User: The target is a BolA protein from Tremellomycetes: MDVDKTTLSVEQRMDQKLRSSLEIHHLEFVDTSGNCGMSYAVTIVSPNFAKKITLQRHKLVNQILAEEIAQLHAFSQKTLTPEQWEKEKTK

The starting design is an antibody Fv: VH: QVQLVQSGAEVKKPGSSVKVSCKASGYSFKVGDFHWVRQAPGQGLEWMGEIIPIVDDADYNQRFKGRVTITADESTSTAYMELSSLRSEDTAVYYCAREVDDGKHEYFIWGQGTLVTVSS VL: DIVMTQTPLSLSVTPGQPASISCRSSQSLLESNGNTLLHWYLQKPGQSPQLLIYEVSNRASGVPDRFSGSGSGTDFTLKISRVEAEDVGVYYCMQRFDLPLTFGQGTKLEIK

Modelled complex:
Amino acid sequence: MDVDKTTLSVEQRMDQKLRSSLEIHHLEFVDTSGNCGMSYAVTIVSPNFAKKITLQRHKLVNQILAEEIAQLHAFSQKTLTPEQWEKEKTK
Amino acid sequence: QVQLVQSGAEVKKPGSSVKVSCKASGYSFKVGDFHWVRQAPGQGLEWMGEIIPIVDDADYNQRFKGRVTITADESTSTAYMELSSLRSEDTAVYYCAREVDDGKHEYFIWGQGTLVTVSS
Amino acid sequence: DIVMTQTPLSLSVTPGQPASISCRSSQSLLESNGNTLLHWYLQKPGQSPQLLIYEVSNRASGVPDRFSGSGSGTDFTLKISRVEAEDVGVYYCMQRFDLPLTFGQGTKLEIK
Repeated sequence: MDVDKTTLSVEQRMDQKLRSSLEIHHLEFVDTSGNCGMSYAVTIVSPNFAKKITLQRHKLVNQILAEEIAQLHAFSQKTLTPEQWEKEKTK
Repeated sequence: QVQLVQSGAEVKKPGSSVKVSCKASGYSFKVGDFHWVRQAPGQGLEWMGEIIPIVDDADYNQRFKGRVTITADESTSTAYMELSSLRSEDTAVYYCAREVDDGKHEYFIWGQGTLVTVSS
Repeated sequence: DIVMTQTPLSLSVTPGQPASISCRSSQSLLESNGNTLLHWYLQKPGQSPQLLIYEVSNRASGVPDRFSGSGSGTDFTLKISRVEAEDVGVYYCMQRFDLPLTFGQGTKLEIK
């Protein structure tokens, strides 16, 4: 059963757009609005971030998710390469 | 507005090490990585490396292979650059810079520079 | 590494005359999102570099409109329509497309 665009949550739309635009190694959403679905912190792990400075990575994500971010009260992101993610996991 | 304040000038002997600090202060909309750039007297700008403070992960210009170490302490908003095995050719002004996105522009803000003089 | 090549390396200009500085990159600086990550900095004597032009052609806040940038792909130009005494310093193009970040050699502008 296909889920049409009008029934997807903002989180689900963000997930779909990110996976269609980037090679995703790990993707995690945390609702920071007390489960109201209005604010998110997102961890995005992709080899597409290699050699890119943090604000360049963030601008790419913001462009992919422009519509969804406009509906949110707050949006923060952690953008990592797979190598950086492996270091993060051992902390 | 964000400001970067660097530690003071240093005079060092060949073979020693220097550690320069860069403290970020003020508020900004979004900030990114810390970068280190040096400039020998009368010469151009040379990128040395960067650090992503939240994961304590640094990336270095291969030119400095093994001699540069960049660290950060996010609790004090301070980055550090240590250059070891100093040579006279390392005499330069060392700048820290930080990425900023103020909602309109993405650019670097720069510290005032730290002169490191390497002489016998 | 992306090599940035500036020409000329120095200019001596009479006040009121135009000046033009070329910057060439060894590869395209165009991102898939359409942004071109080429910036111009001015380093006035005794100062840190300051942003002049971002993303090829956009003037930073407070930069006079006599400064303009143009170009695409790998070829970029900074123009000063009428040079003033306060414009003295060294001009650098910089790419932030890929690490390592790289700068042109610098163009020193002096007043005749």

How does it sit on the target?

Expert: Every structure and outcome here is computed, with nothing measured in a lab. Numbering is sequential along each chain.

The Fv centres on the target's Lys51–Ile53 loop and the following helix. Heavy-chain Asp33 and Glu99 hydrogen-bond to the start of that helix, while CDR-L3 lies along the loop and CDR-L1 meets target Gln56 and Gln63. CDR-H2 reaches the target strand carrying Lys78 and Leu80, and the helix carrying Gln84 and Lys87.

User: Light-chain Leu99, in CDR-L3, rests against target Lys51 and Ile53 and shares a backbone hydrogen bond with Lys51. Is the Leu99Phe design predicted to bind worse?

Expert: Yes, far worse. No reliable binding pose emerges, so the new contacts are unknown. A rigid ring may fit poorly so close to the target loop.

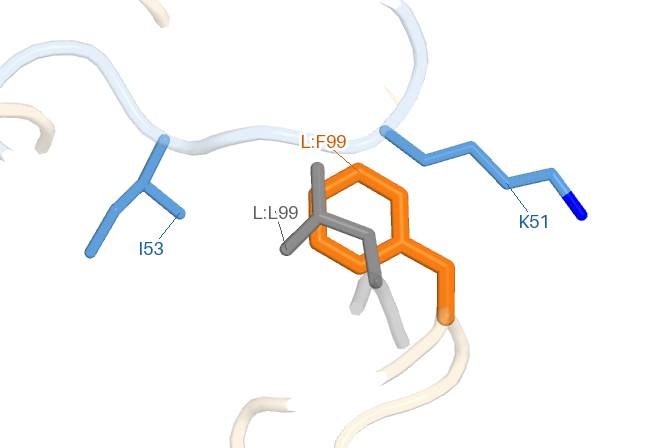
Light-chain Leu99Phe, with the old side chain gray, the new one orange, and target Lys51 and Ile53 blue. Dashes in these pictures mark polar contacts in a single prediction; the text goes by what most predictions agree on, which may be fewer bonds.

User: Heavy-chain Glu99, in CDR-H3, touches target Ile53 and Leu55 and hydrogen-bonds to the Leu55 backbone. Say whether Glu99Arg raises predicted binding.

Expert: It doesn't; it lowers it sharply, and the Fv cannot be placed with confidence. A carboxylate suits the exposed backbone NH groups at the start of a helix, whereas arginine's side chain cannot accept their hydrogen bonds, which probably explains the loss.

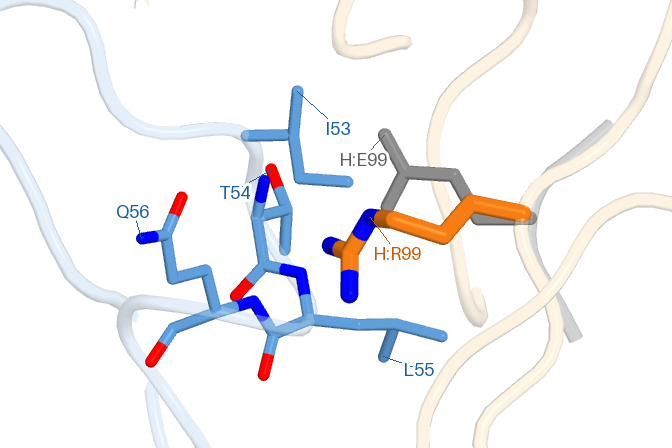
Heavy-chain Glu99Arg laid onto the earlier design's pose, with target Ile53, Thr54, Leu55 and Gln56.

User: Heavy-chain Val31, in CDR-H1, only grazes target Leu55. Is the computed effect of Val31Asp on affinity positive, negative, or null?

Expert: Positive, and this design becomes the current lead. Asp31 has no lasting target contact. Elsewhere, heavy-chain Val55 meets target Lys78 and heavy-chain Asp56 forms a salt bridge with target Lys91, while hydrogen bonds to target Gln84 and Gln56 drop out. The benefit may be indirect, as the contacts don't clearly explain it.

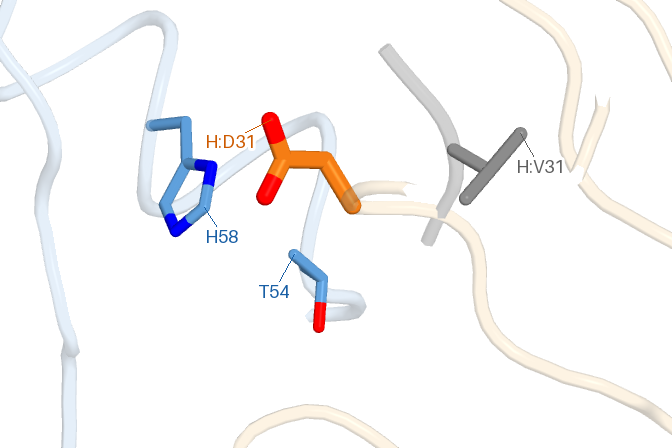
Heavy-chain Val31Asp with target Thr54 and His58.

User: Heavy-chain Asp33, in CDR-H1, hydrogen-bonds to both the backbone and side chain of target Thr54. Suppose someone swaps in Asp33Trp. Is that a predicted upgrade for binding?

Expert: No, a large downgrade, leaving no dependable pose. Tryptophan probably forfeits both bonds and crowds the start of the helix.

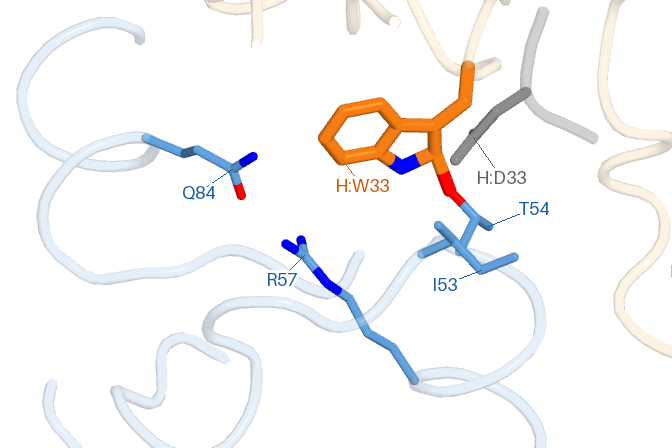
Heavy-chain Asp33Trp with target Ile53, Thr54, Arg57 and Gln84.

User: Heavy-chain Asp33Gln keeps a polar group in place of that Thr54 partner. Is it expected to bind worse than the current lead?

Expert: Yes, much worse, and its placement is uncertain. Glutamine can hydrogen-bond but is longer and neutral, so aspartate's reach, charge or both seem to matter.

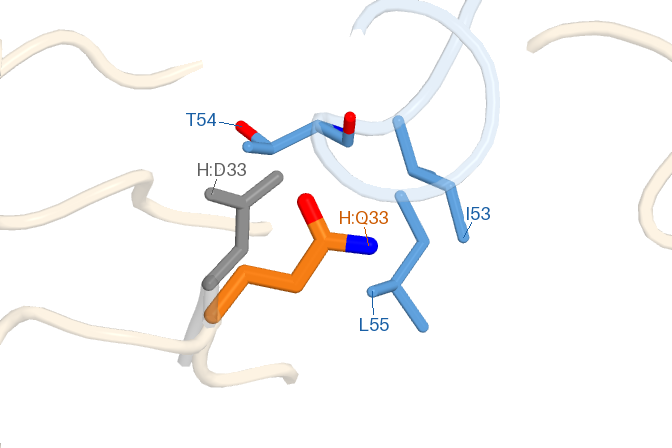
Heavy-chain Asp33Gln overlaid on the earlier design's pose, with target Ile53, Thr54 and Leu55.

User: Heavy-chain Asp57, in CDR-H2, forms a salt bridge with target Lys87. Say whether Asp57Tyr raises modelled binding.

Expert: It doesn't; binding falls steeply, with no convincing arrangement of the complex. Losing the charge pair is a plausible cause, though the ring's bulk could contribute.

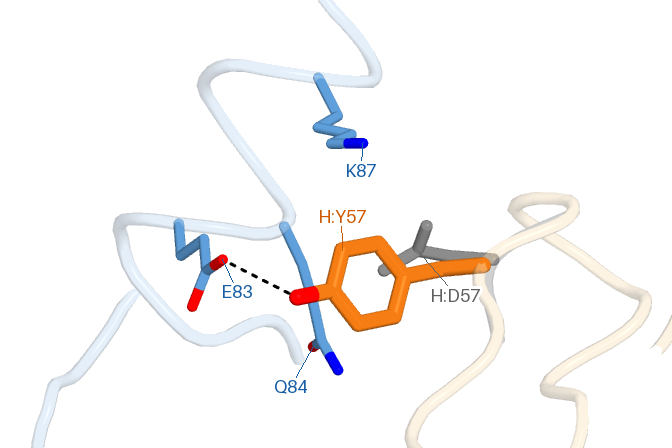
Heavy-chain Asp57Tyr with target Glu83, Gln84 and Lys87.

User: Light-chain Leu101, in CDR-L3, just brushes target Ile53. Is the predicted effect of Leu101Tyr positive, negative, or null?

Expert: Strongly negative. The pose is too uncertain to read contacts from. Leucine's slight contact need not mean spare room, and tyrosine may be too large here.

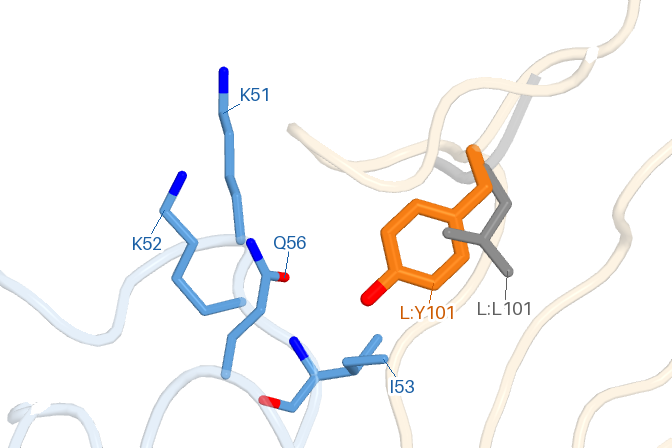
Light-chain Leu101Tyr laid onto the earlier design's pose, with target Lys51, Lys52, Ile53 and Gln56.

User: In the current lead, heavy-chain Asp101 of CDR-H3 lies against target Leu55 and pairs with target Lys59. Would Asp101His be an upgrade for predicted binding?

Expert: No, more of a wash, so the current lead stays. Histidine keeps the Leu55 contact without the salt bridge, suggesting that this charge pair is dispensable.

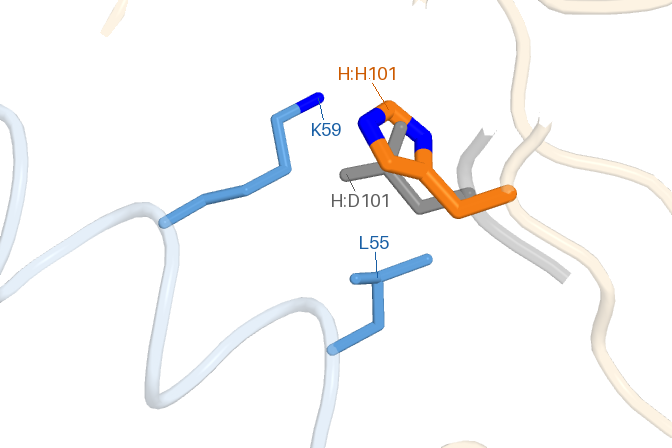
Heavy-chain Asp101His with target Leu55 and Lys59.

User: Light-chain Leu99 still touches target Lys51 and Ile53. Is the Leu99Trp design expected to bind worse?

Expert: Yes, far worse, with no trustworthy pose. Together with phenylalanine, this suggests that aromatic bulk disrupts the close backbone pairing with Lys51.

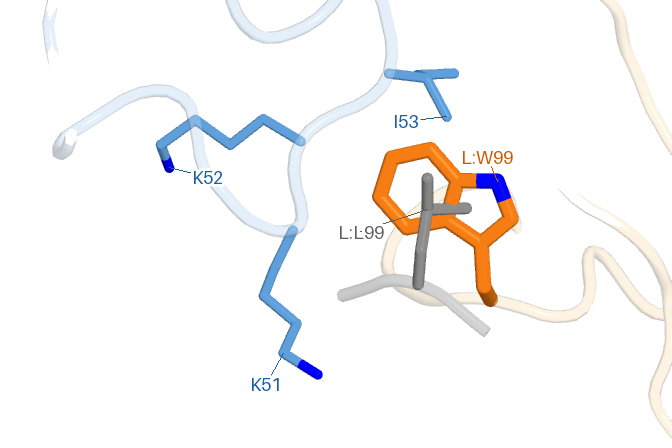
Light-chain Leu99Trp with target Lys51, Lys52 and Ile53.

User: Light-chain Arg96, in CDR-L3, makes only glancing contact with target Ile53 and Gln56. Say whether Arg96Thr raises computed binding.

Expert: It does, and it joins heavy-chain Val31Asp in the current lead. Thr96 and heavy-chain His35 both settle against target Ile53. Light-chain Glu31 pairs with target Lys52 and heavy-chain Asp57 regains its bond to target Gln84, though the recently gained Lys78 and Lys91 contacts and a hydrogen bond to Lys52 go. A small, neutral residue probably fits better beside this lysine-rich loop.

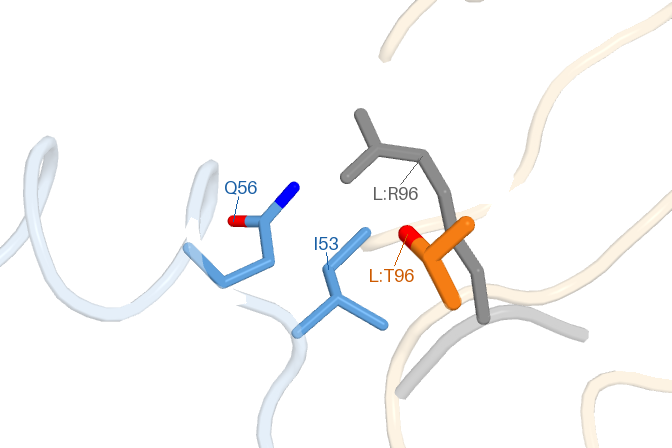
Light-chain Arg96Thr with target Ile53 and Gln56.

User: Heavy-chain Asp33 now presses against target Thr54 as well as bonding to it. In this setting, is the modelled effect of Asp33Gln positive, negative, or null?

Expert: Strongly negative again, with no settled pose. The apparent need for a short carboxylate persists after the light-chain substitution.

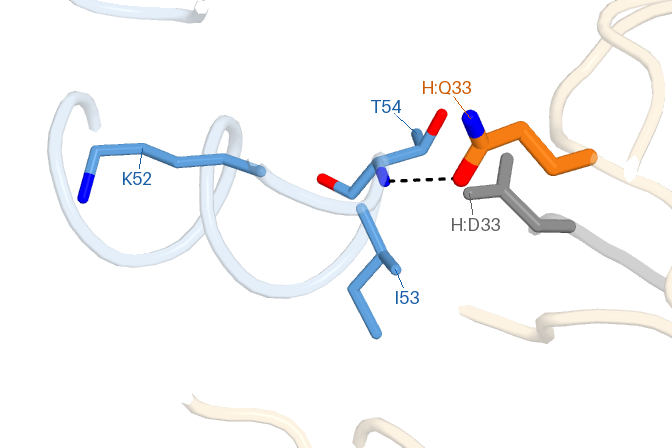
Heavy-chain Asp33Gln with target Lys52, Ile53 and Thr54.

User: Light-chain Leu99 now contacts just target Lys51, through packing and the backbone bond. Suppose Leu99Gln goes in. Is that a predicted upgrade?

Expert: No, about even, and leucine stays. Glutamine keeps both interactions, and the backbone of light-chain Phe97 regains its bond to target Lys52. A flexible, neutral side chain seems sufficient, even a polar one.

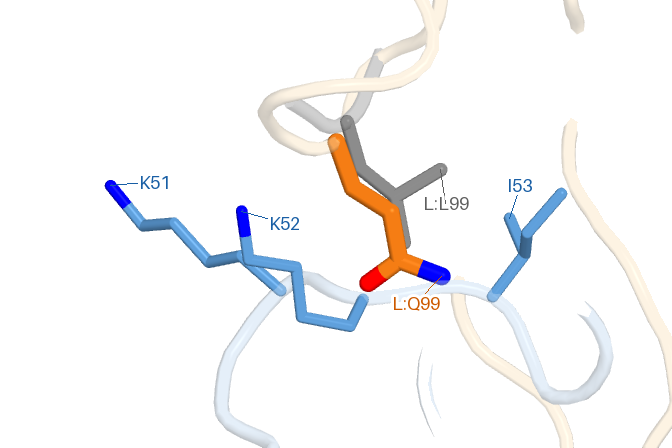
Light-chain Leu99Gln with target Lys51, Lys52 and Ile53.

User: Light-chain Leu37, in CDR-L1, sits against target Gln56. Is the Leu37Tyr design predicted to bind worse?

Expert: No, better, and it becomes the current lead. Tyrosine keeps that contact, while Gln56 gains packing from heavy-chain Tyr107 and a hydrogen bond from the backbone of light-chain Thr96. Heavy-chain His35 leaves target Ile53. The larger ring may help organise both chains around Gln56.

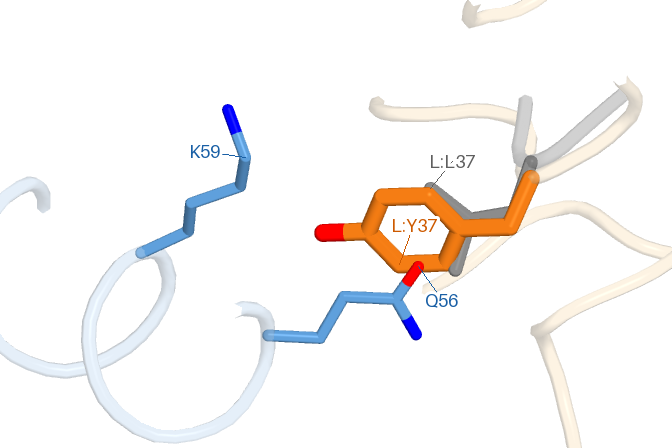
Light-chain Leu37Tyr with target Gln56 and Lys59.

User: Heavy-chain Val55, in CDR-H2, leans on target Leu80. Say whether Val55Thr raises predicted binding.

Expert: It doesn't; binding is flat, and valine stays. Threonine trades the Leu80 contact for a backbone hydrogen bond to target Lys91, and light-chain Asp98 loses its salt bridge with target Lys51. These changes may cancel, or each may matter little.

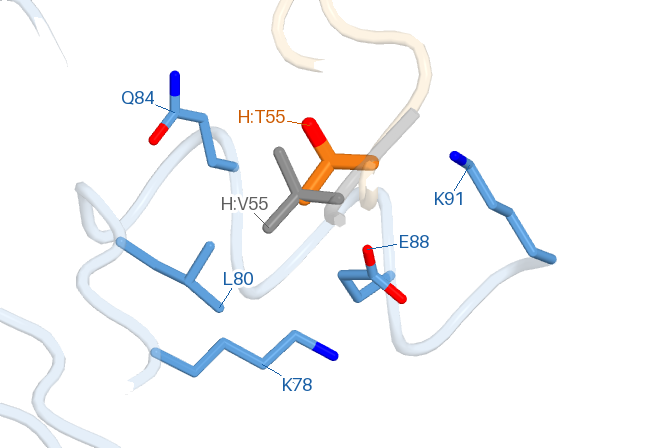
Heavy-chain Val55Thr with target Lys78, Leu80 and Lys91.

User: Light-chain Asp98, in CDR-L3, lies against target Lys51 and forms salt bridges with it and Lys52. Is the computed effect of Asp98Glu positive, negative, or null?

Expert: Null, so the current lead is unchanged. Glutamate still touches Lys51 but makes neither bridge. Those pairs probably add little, as is common with flexible surface lysines.

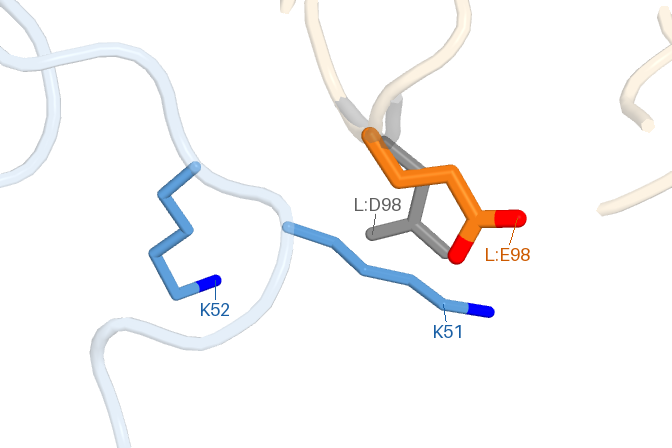
Light-chain Asp98Glu with target Lys51 and Lys52.

User: Light-chain Thr96 touches target Ile53 and now bonds to target Gln56 through both backbone and side chain. Would Thr96His be an upgrade for modelled binding?

Expert: No, a downgrade. Histidine keeps the Ile53 contact but loses both bonds. Heavy-chain Tyr107 also loses its packing against target Leu55, Gln56 and Lys59, while neighbouring Glu106 and Phe108 gain contacts. Like arginine, histidine may be too large for a snug fit around Gln56.

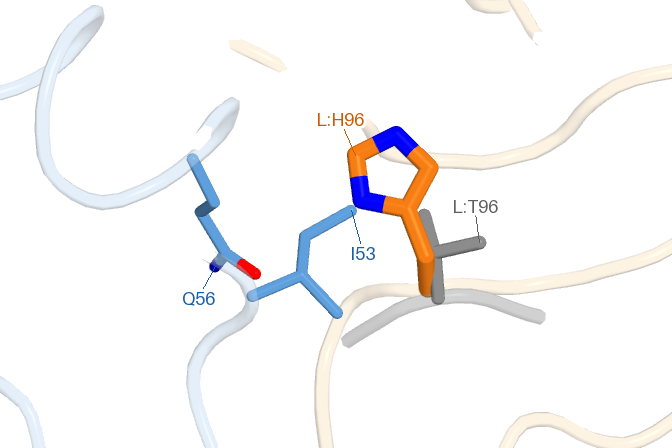
Light-chain Thr96His with target Ile53 and Gln56.

User: Heavy-chain Glu99 retains its contacts with target Ile53 and Leu55. On the current lead, is Glu99Arg expected to bind worse?

Expert: Yes, far worse, again without a reliable pose. The gains elsewhere apparently cannot replace this acid's bond to the helix backbone.

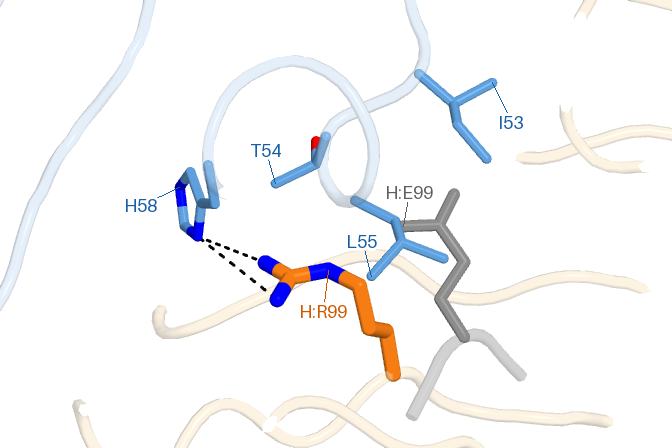
Heavy-chain Glu99Arg with target Ile53, Thr54, Leu55 and His58.

User: Light-chain Leu99 keeps its packing and backbone bond with target Lys51. Say whether Leu99Arg raises predicted binding.

Expert: It doesn't; it lowers it. Arginine preserves both interactions and reaches target Ile53, as does heavy-chain His35, but it comes close to target Arg57. Heavy-chain Tyr107 also loses its packing against target Gln56. Since neutral glutamine is tolerated, charge repulsion is a likely cause.

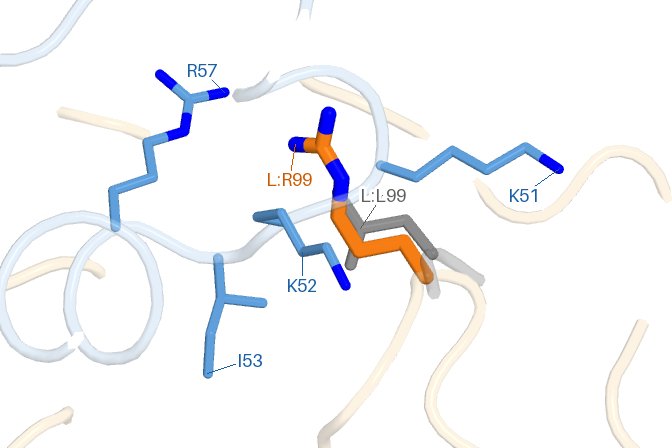
Light-chain Leu99Arg with target Lys51, Lys52, Ile53 and Arg57.

User: Which design comes out best overall?

Expert: The one carrying heavy-chain Val31Asp and light-chain Leu37Tyr/Arg96Thr. It is predicted to bind far better than the start, with a confidently modelled interface. Its sequence is: VH: QVQLVQSGAEVKKPGSSVKVSCKASGYSFKDGDFHWVRQAPGQGLEWMGEIIPIVDDADYNQRFKGRVTITADESTSTAYMELSSLRSEDTAVYYCAREVDDGKHEYFIWGQGTLVTVSS VL: DIVMTQTPLSLSVTPGQPASISCRSSQSLLESNGNTYLHWYLQKPGQSPQLLIYEVSNRASGVPDRFSGSGSGTDFTLKISRVEAEDVGVYYCMQTFDLPLTFGQGTKLEIK

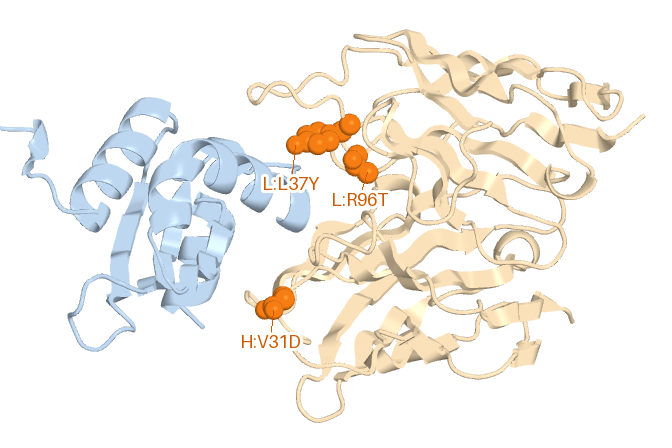
The whole final complex, with the target pale blue, the binder pale orange, and side chains that differ from the start as orange spheres.

User: What does this target want from a binder?

Expert: The predictions favor acidic side chains at three heavy-chain positions: Asp33 and Glu99 facing target Thr54 and Leu55 at the start of the helix, and Asp57 facing target Lys87. Around target Ile53 and Gln56, they favor a small hydrogen-bonding threonine at light-chain 96 and tyrosine at light-chain 37, with heavy-chain Tyr107 lying along the helix. Light-chain 99 does best with a neutral, non-aromatic residue whose backbone pairs with target Lys51. Aspartate is preferred to valine at heavy-chain 31, for unclear reasons.

Heavy-chain 55 and 101 and light-chain 98 tolerate the substitutions tried, so not every salt bridge appears to carry weight. The predictions argue against replacing the three key acids, putting aromatic rings at light-chain 99 or 101, placing a large residue at light-chain 96, or bringing positive charge near target Arg57.